User: The target is an NTF2-related export protein from Neoptera.

Target sequence: MSFYQMMRTQIDTACTTAEAFTKLYYESVDKKRHQMARLYMDNGLLVWNGNGANGKDDIQKFFQELPRTEHTLTTLDAQPIVDDAVATQLTFLIQVSGTVRLSGAPMKPFQQTFMITAQGDKWKIVSDCFRLQDGLF

Starting nanobody, numbered sequentially along the chain: QVQLVESGGGLVQSGDSLRLSCTASGRLSDLYFVGWYRQAPGKRRELVADINYDGETYYADSVKGRFTISRDNTKDTVYLQMNSLKPEDTAVYYCNALSLSLLEDYWGKGTQVTVSS

Predicted structure:
Amino acid sequence: MSFYQMMRTQIDTACTTAEAFTKLYYESVDKKRHQMARLYMDNGLLVWNGNGANGKDDIQKFFQELPRTEHTLTTLDAQPIVDDAVATQLTFLIQVSGTVRLSGAPMKPFQQTFMITAQGDKWKIVSDCFRLQDGLF
Amino acid sequence: QVQLVESGGGLVQSGDSLRLSCTASGRLSDLYFVGWYRQAPGKRRELVADINYDGETYYADSVKGRFTISRDNTKDTVYLQMNSLKPEDTAVYYCNALSLSLLEDYWGKGTQVTVSS
């Protein structure tokens, strides 16, 4: 398999994985918040609208305290992070935009960026940055 | 589709133990989360415990220290060991699973647990 064919395969995998992973992520945060920390690496980093949480315990506490959410996705982009030197562990950058409704409040636009890495055939979040786009601009 | 079959429910006395089993029709290792919810009469269905593919567990506060969830991928089965049972644990217990590839909640039909005083 040529380098070009391998890169095309990774791009296709990134798109498919991003669709599946973001559906899992937003289902979990909207309906099954006890699952959230276990989607992250042990040393995973969350920055939620300027509020940082590092590691599973802090991330779980953050999501348990966050008001109930309903997310609707508008855009989804994904790309592999290429390291052809040694890496056998796929890592993808995922960018999401959409709207979120926090309990009883009007819908707000958001943008979210994930870096996810493969552990076998499963995926964990290395870093996660979420921004509401009406409160910080 | 994944089918989930619960077993092990029954009528027991306060202080007794029970072990529930949830067997998946597909490979358990393909599921991101598998766990147990319960619903008592007149109450909402509530989380009891779940376990992810890495073996990481989560327990509701009301069952911590008394219940243990575990998985056996060779039998495609998740177990809930329920110790020191209380009348408040009386409910229908449902197995639930979530898969990455299809993003569907799969639910079992439930198994009744009744704890008498």

All structures and outcomes here are model predictions, so experiments might show something different.

The first trial changes the binder's aspartate 54 to glutamate. Asp54, in CDR2, forms a salt bridge with target Lys124. Does this tend to improve or spoil binding?

Advisor: It is predicted to spoil it badly, leaving no reliable placement on the target. The charge is unchanged, so the extra length may be the problem.

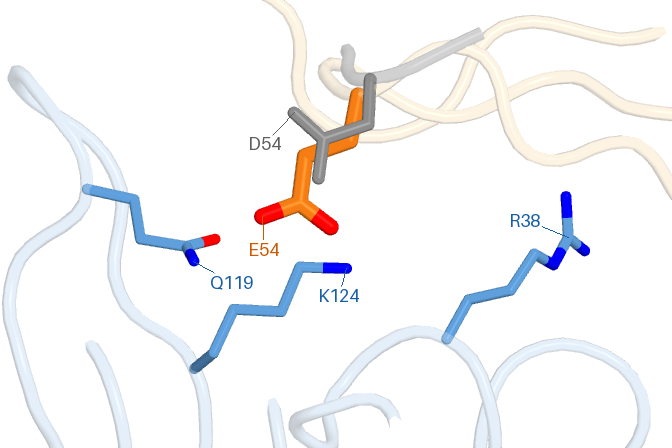
Aspartate 54 to glutamate, overlaid on the earlier pose near target Arg38, Gln119 and Lys124, with the old side chain gray, the new orange and target residues blue. Throughout, dashed lines are the polar contacts of just the one model drawn; the text goes by what most predictions agree on, which may be fewer bonds.

User: In CDR3, Asp105 pairs with target Lys32 but sits near the like-charged Glu27. Would aspartate 105 to serine compromise the binder's hold?

Advisor: Yes, severely, according to the prediction. Serine hydrogen-bonds to Lys32, but the salt bridge goes, as does binder Asp50's backbone hydrogen bond with target Arg38. This design may depend on the charge pair.

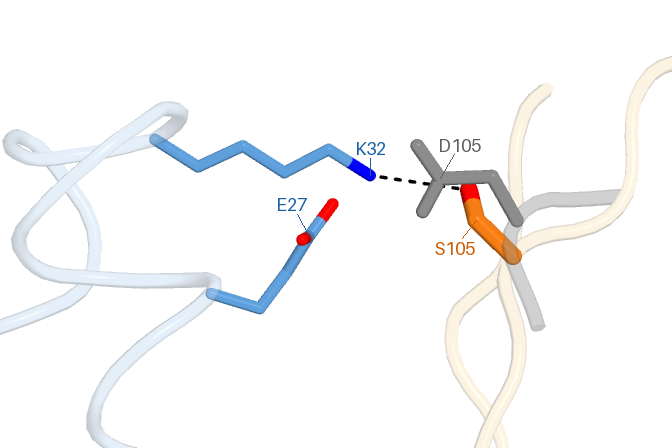
Aspartate 105 to serine, with target Glu27 and Lys32.

User: Would aspartate 105 to glutamate make a stronger or weaker candidate?

Advisor: Neither; it is modelled as about equivalent. Glutamate keeps both the bridge to target Lys32 and the repulsion from Glu27, suggesting that length matters little here. Asp105 stays.

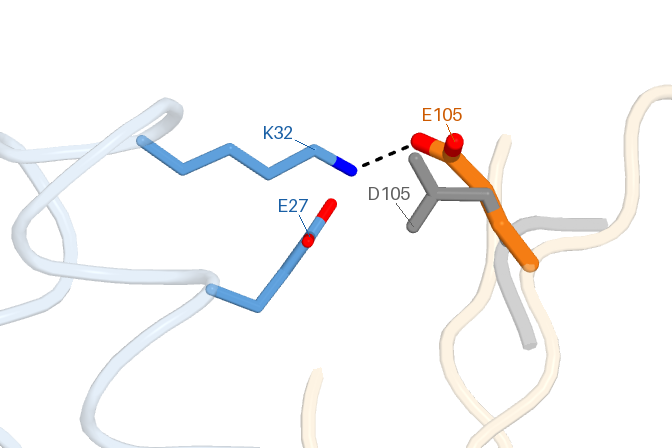
Aspartate 105 to glutamate, with target Glu27 and Lys32.

User: Does aspartate 105 to glutamine tend to help or harm binding?

Advisor: The prediction is great harm, with no dependable pose. Glutamine is roughly glutamate without the charge, which again points to the pairing with target Lys32.

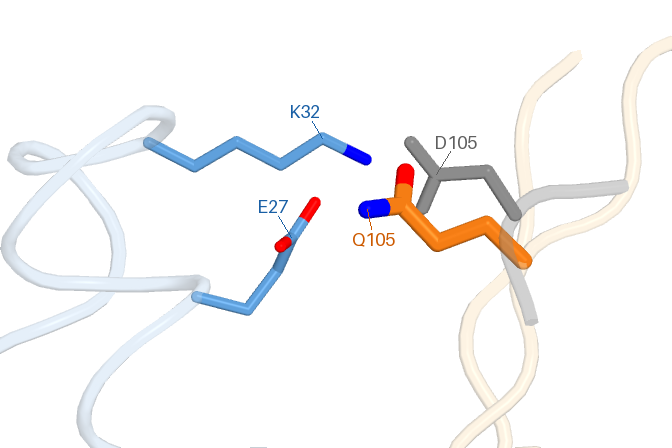
Aspartate 105 to glutamine, overlaid on the earlier pose beside target Glu27 and Lys32.

User: The next trial combines phenylalanine 33 to leucine, tyrosine 58 to aspartate and leucine 100 to phenylalanine. Phe33 rests against target Gln35, Arg38 and Leu39; Tyr58 lies on His34 and hydrogen-bonds to Gln64; Leu100 touches Ala20 and Leu24. Would the hold suffer?

Advisor: Very much, in the model, which cannot settle on a complex. Losing the rings at 33 and 58 could remove useful packing, but no single substitution can be blamed.

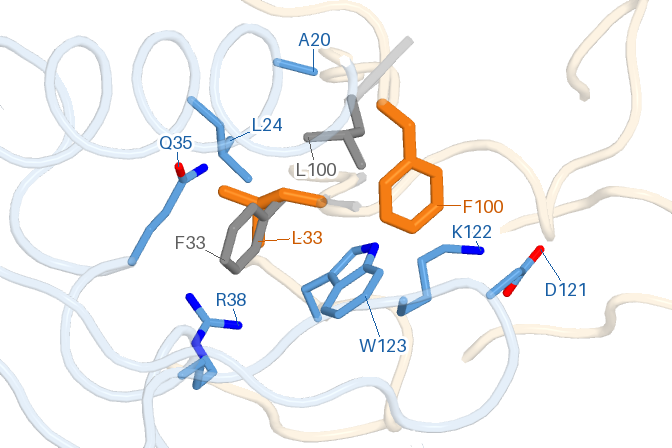
Leucine 100 to phenylalanine and phenylalanine 33 to leucine, overlaid on the earlier pose near target Ala20, Leu24, Gln35, Arg38 and Trp123.

User: Back at the aspartate facing target Lys32, is aspartate 105 to asparagine a stronger or weaker candidate?

Advisor: Far weaker, as predicted, and its placement is uncertain. Asparagine keeps the size but drops the charge, which this design apparently needs.

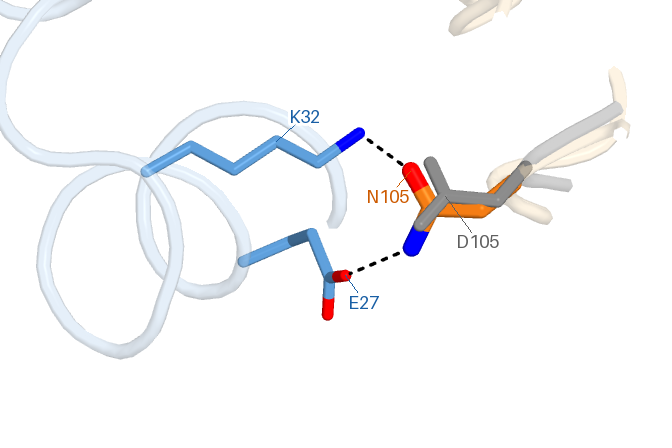
Aspartate 105 to asparagine, with target Glu27 and Lys32.

User: Asn96, in CDR3, also meets target Lys32, through a hydrogen bond. Does asparagine 96 to lysine improve or spoil binding?

Advisor: It is expected to spoil it greatly, and no convincing pose emerges. A long, positive side chain probably repels Lys32. The starting sequence remains the working design.

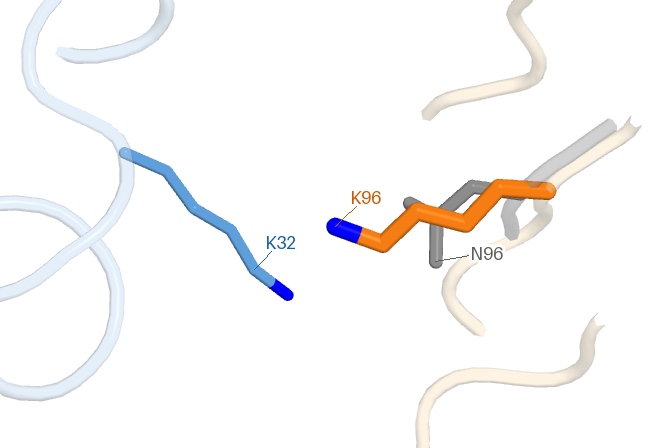
Asparagine 96 to lysine, with target Lys32.

User: Tyr53, in CDR2, leans on target Lys122 and hydrogen-bonds to the backbone of Trp123. Would tyrosine 53 to tryptophan loosen the hold?

Advisor: Unlikely; the predicted hold tightens. The hydrogen bond goes, but tryptophan spreads across target Gln119, Lys122 and Lys124. Covering the hydrocarbon parts of these strand residues seems to outweigh that loss. This becomes the working design.

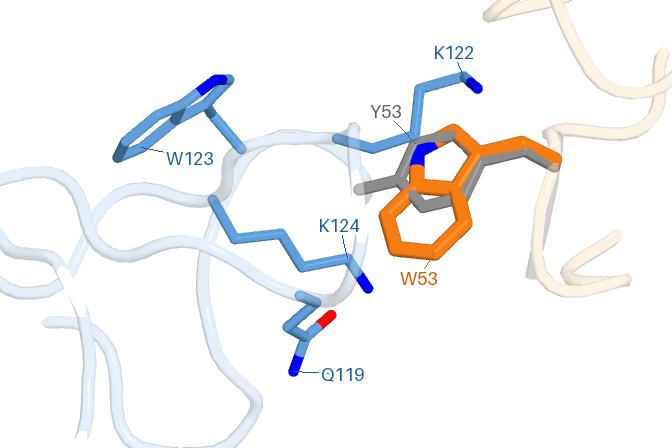
Tyrosine 53 to tryptophan, with target Gln119, Lys122, Trp123 and Lys124.

User: Next come threonine 57 to glutamine, leucine 100 to phenylalanine and leucine 103 to valine. Thr57 grazes target Arg38, Leu100 touches Ala20 and Leu24, and Leu103 meets Lys23. Stronger or weaker?

Advisor: Stronger, by prediction, and all three are carried forward. Phe100 lies against target Ala20, Phe21 and Trp123, while Gln57 and Val103 keep their predecessors' partners. A ring reaching that aromatic patch is a plausible cause, though this trial cannot separate the substitutions.

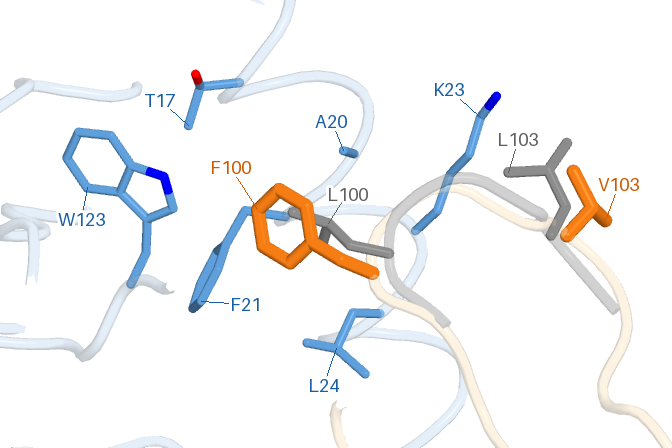
Leucine 100 to phenylalanine and leucine 103 to valine, with target Thr17, Ala20, Phe21, Lys23, Leu24 and Trp123.

User: Leu98, in CDR3, now contacts target Leu24 and Glu27. What does leucine 98 to phenylalanine tend to do to binding?

Advisor: It improves predicted binding and joins the working design. The ring sits on target Lys23 and Leu24, and binder Val103 gains contact with Ala20, although Asp50 loses its backbone hydrogen bond with target Arg38. The broader side chain probably covers this helix better.

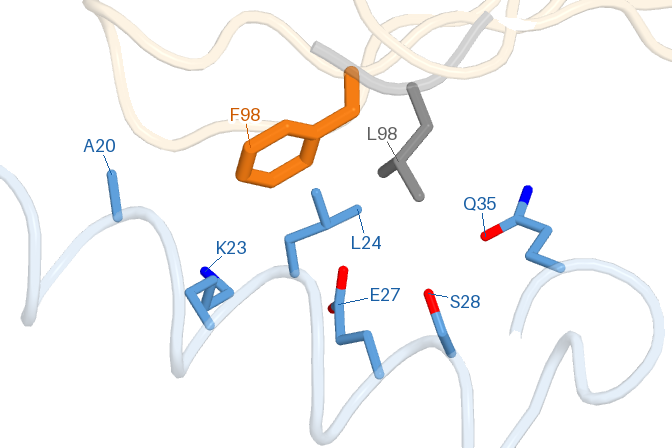
Leucine 98 to phenylalanine, with target Ala20, Lys23, Leu24 and Glu27.

User: Asp105 still bridges to target Lys32 and lies near Glu27. Would aspartate 105 to serine compromise the hold of this working design?

Advisor: Unlikely; this time the modelled hold tightens, and serine is kept. It hydrogen-bonds to target Glu27, replacing a repulsion, and binder Asp30 no longer sits close to the like-charged target Asp121. The same substitution did great harm earlier, so perhaps the added aromatic packing makes the salt bridge dispensable.

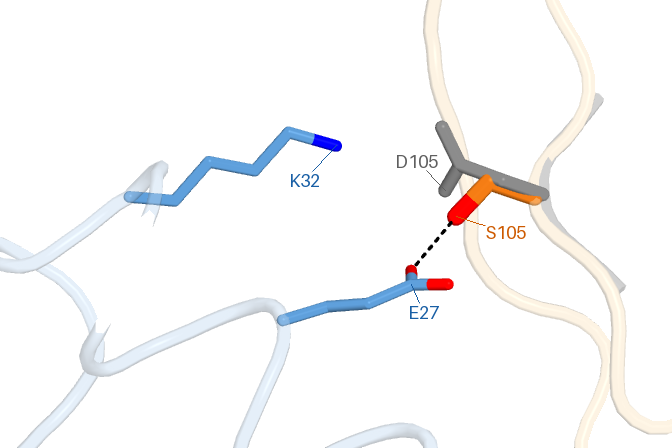
Aspartate 105 to serine in the later design, with target Glu27 and Lys32.

User: Consider serine 29 to proline, tyrosine 32 to glutamine and valine 103 to leucine together. Ser29 makes a backbone hydrogen bond with target Lys122; Tyr32 touches Leu24 and Lys122 and bonds to Trp123's backbone; Val103 meets Ala20 and Lys23. Is the variant stronger or weaker?

Advisor: Much weaker in the prediction, with no trustworthy pose. Leu103 was tolerated earlier, so suspicion falls on CDR1, where proline restricts the backbone and glutamine removes a ring. Neither is isolated here.

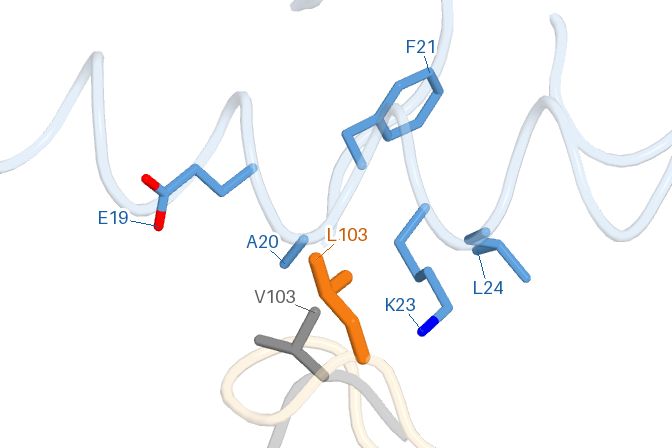
Valine 103 to leucine, overlaid on the earlier pose near target Glu19, Ala20, Phe21, Lys23 and Leu24.

User: Another trial joins aspartate 54 to tyrosine, glutamate 56 to isoleucine and asparagine 96 to leucine. Asp54 pairs with target Lys124, and Asn96 bonds to Lys32. Glu56 bridges to Lys56 and Lys124, lies near Asp42, and meets Arg38 through packing and a backbone hydrogen bond. Does binding improve or suffer?

Advisor: Predicted binding suffers greatly, and the binder shifts to another pose. Tyr54 now touches target Ala105 and Pro106, Ile56 touches Gly104, and Leu96 touches Glu65. Removing the polar partners of the target's lysines together probably undoes the original arrangement.

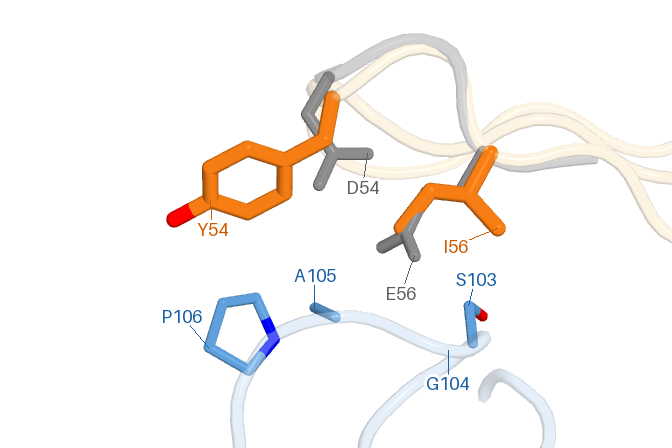
Glutamate 56 to isoleucine and aspartate 54 to tyrosine, with the old binder overlaid on the new pose near target Ser103, Gly104, Ala105 and Pro106.

User: Gln57, in CDR2, only brushes target Arg38. Would glutamine 57 to tyrosine weaken the hold?

Advisor: Unlikely; the computed hold stays about the same. Tyrosine hardly reaches Arg38 either, so the position seems peripheral. Gln57 stays.

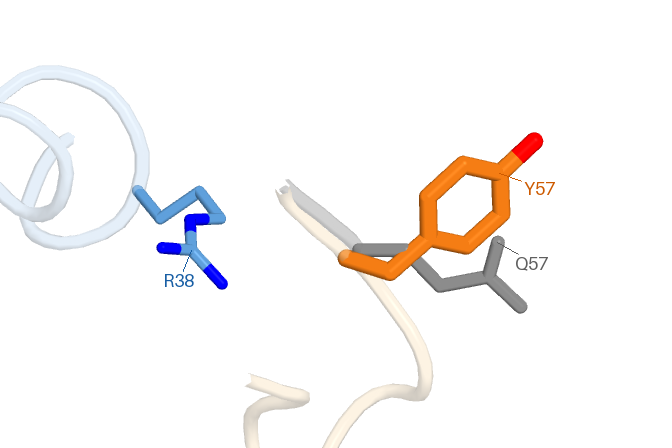
Glutamine 57 to tyrosine, with target Arg38.

User: Asp30, in CDR1, makes scant contact with target Lys122. Would aspartate 30 to glutamate be stronger or weaker?

Advisor: Neither, the prediction suggests. The longer acid still only skims Lys122 and appears to add nothing, so it is not adopted.

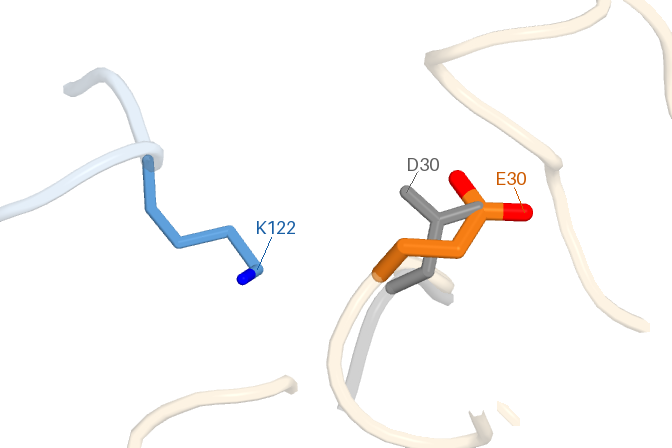
Aspartate 30 to glutamate, with target Lys122.

User: Does tyrosine 32 to asparagine improve or spoil binding? Tyr32 lies against target Leu24 and Lys122 and bonds to Trp123's backbone.

Advisor: On its own it is predicted to spoil binding severely, leaving the pose unresolved. A short amide probably can neither replace the ring's packing nor reach that backbone, which also fits the earlier result with glutamine.

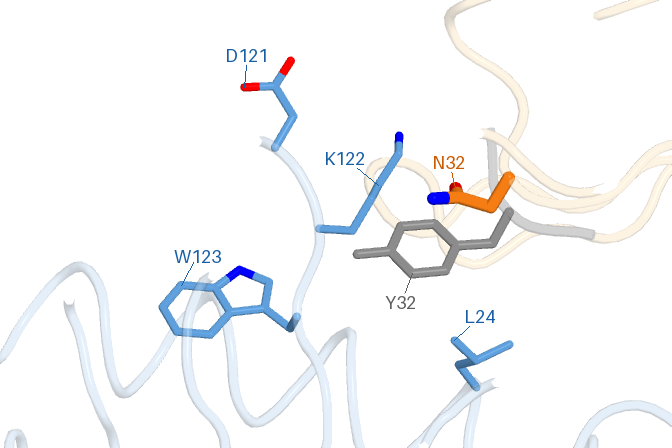
Tyrosine 32 to asparagine, with target Leu24, Asp121, Lys122 and Trp123.

User: Ser29 has that backbone hydrogen bond with target Lys122. Would serine 29 to tyrosine compromise the hold?

Advisor: Probably not; the predicted hold is essentially unchanged. Tyrosine keeps the bond and rests on Lys122, but binder Asp30 again approaches target Asp121, perhaps cancelling any gain. Ser29 stays.

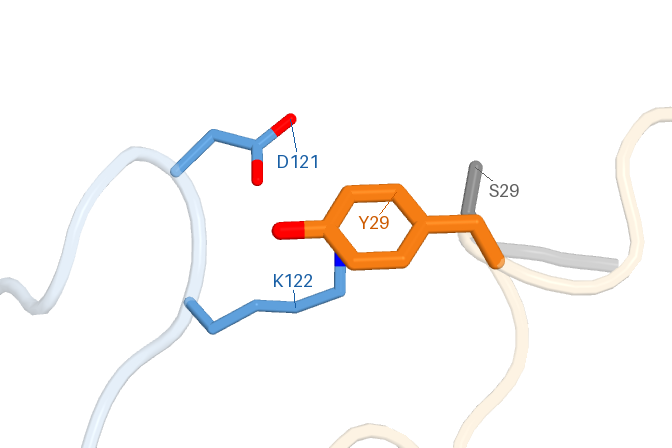
Serine 29 to tyrosine, with target Asp121 and Lys122.

User: Asp50, in CDR2, hydrogen-bonds to target His34 and Gln35 and forms a salt bridge with Arg38. Is aspartate 50 to histidine a stronger or weaker candidate?

Advisor: Weaker, as modelled, so it is set aside. The binder adopts a different pose, with His50 against target Thr16. A bulkier residue without negative charge presumably cannot maintain that polar network.

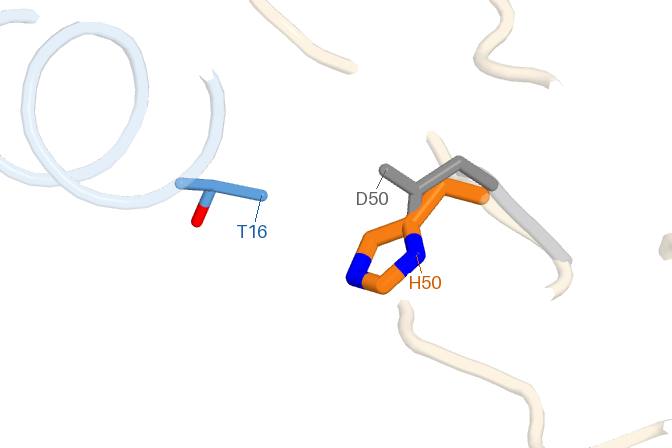
Aspartate 50 to histidine, with the old binder overlaid on the new pose near target Thr16.

User: Which design is best overall, and what does this target want from a binder?

Advisor: The best is the working design carrying Trp53, Gln57, Phe98, Phe100, Val103 and Ser105. It is predicted to bind far better than the start, with a confidently modelled interface.

Final sequence: QVQLVESGGGLVQSGDSLRLSCTASGRLSDLYFVGWYRQAPGKRRELVADINWDGEQYYADSVKGRFTISRDNTKDTVYLQMNSLKPEDTAVYYCNAFSFSLVESYWGKGTQVTVSS

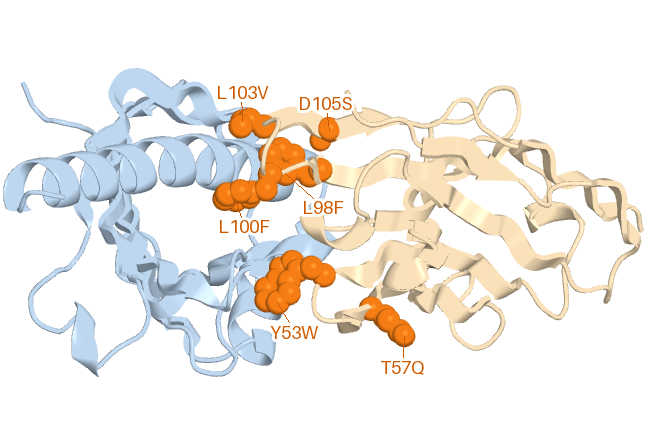
The final complex, with the target pale blue, the binder pale orange and side chains that differ from the start as orange spheres.

The predictions favor aromatic coverage of the target's helix and neighboring strands. Binder Phe98 covers target Lys23 and Leu24, Trp53 spans Gln119, Lys122 and Lys124, and Tyr32 links Leu24 with Lys122 and Trp123. Binder Phe100 reaches target Phe21 and Trp123, Phe33 sits by Gln35, Arg38 and Leu39, and Tyr58 lies on His34, though these three were never changed alone.

They also favor polar partners for the target's positive residues: aspartate at 50 for Arg38, aspartate at 54 for Lys124, and asparagine at 96 for Lys32. Binder Glu56 and Glu104 add salt bridges, to target Lys56 and Lys124 and to Lys23 respectively, but their separate worth is untested. Position 105 depends on context, preferring an acid in the starting design and serine once the new rings are present. Positions 29, 30 and 57 tolerate some change.

The predictions argue against replacing the binder's Tyr32 with a small amide, lengthening Asp54, stripping the acids from CDR2, or placing a positive charge opposite target Lys32.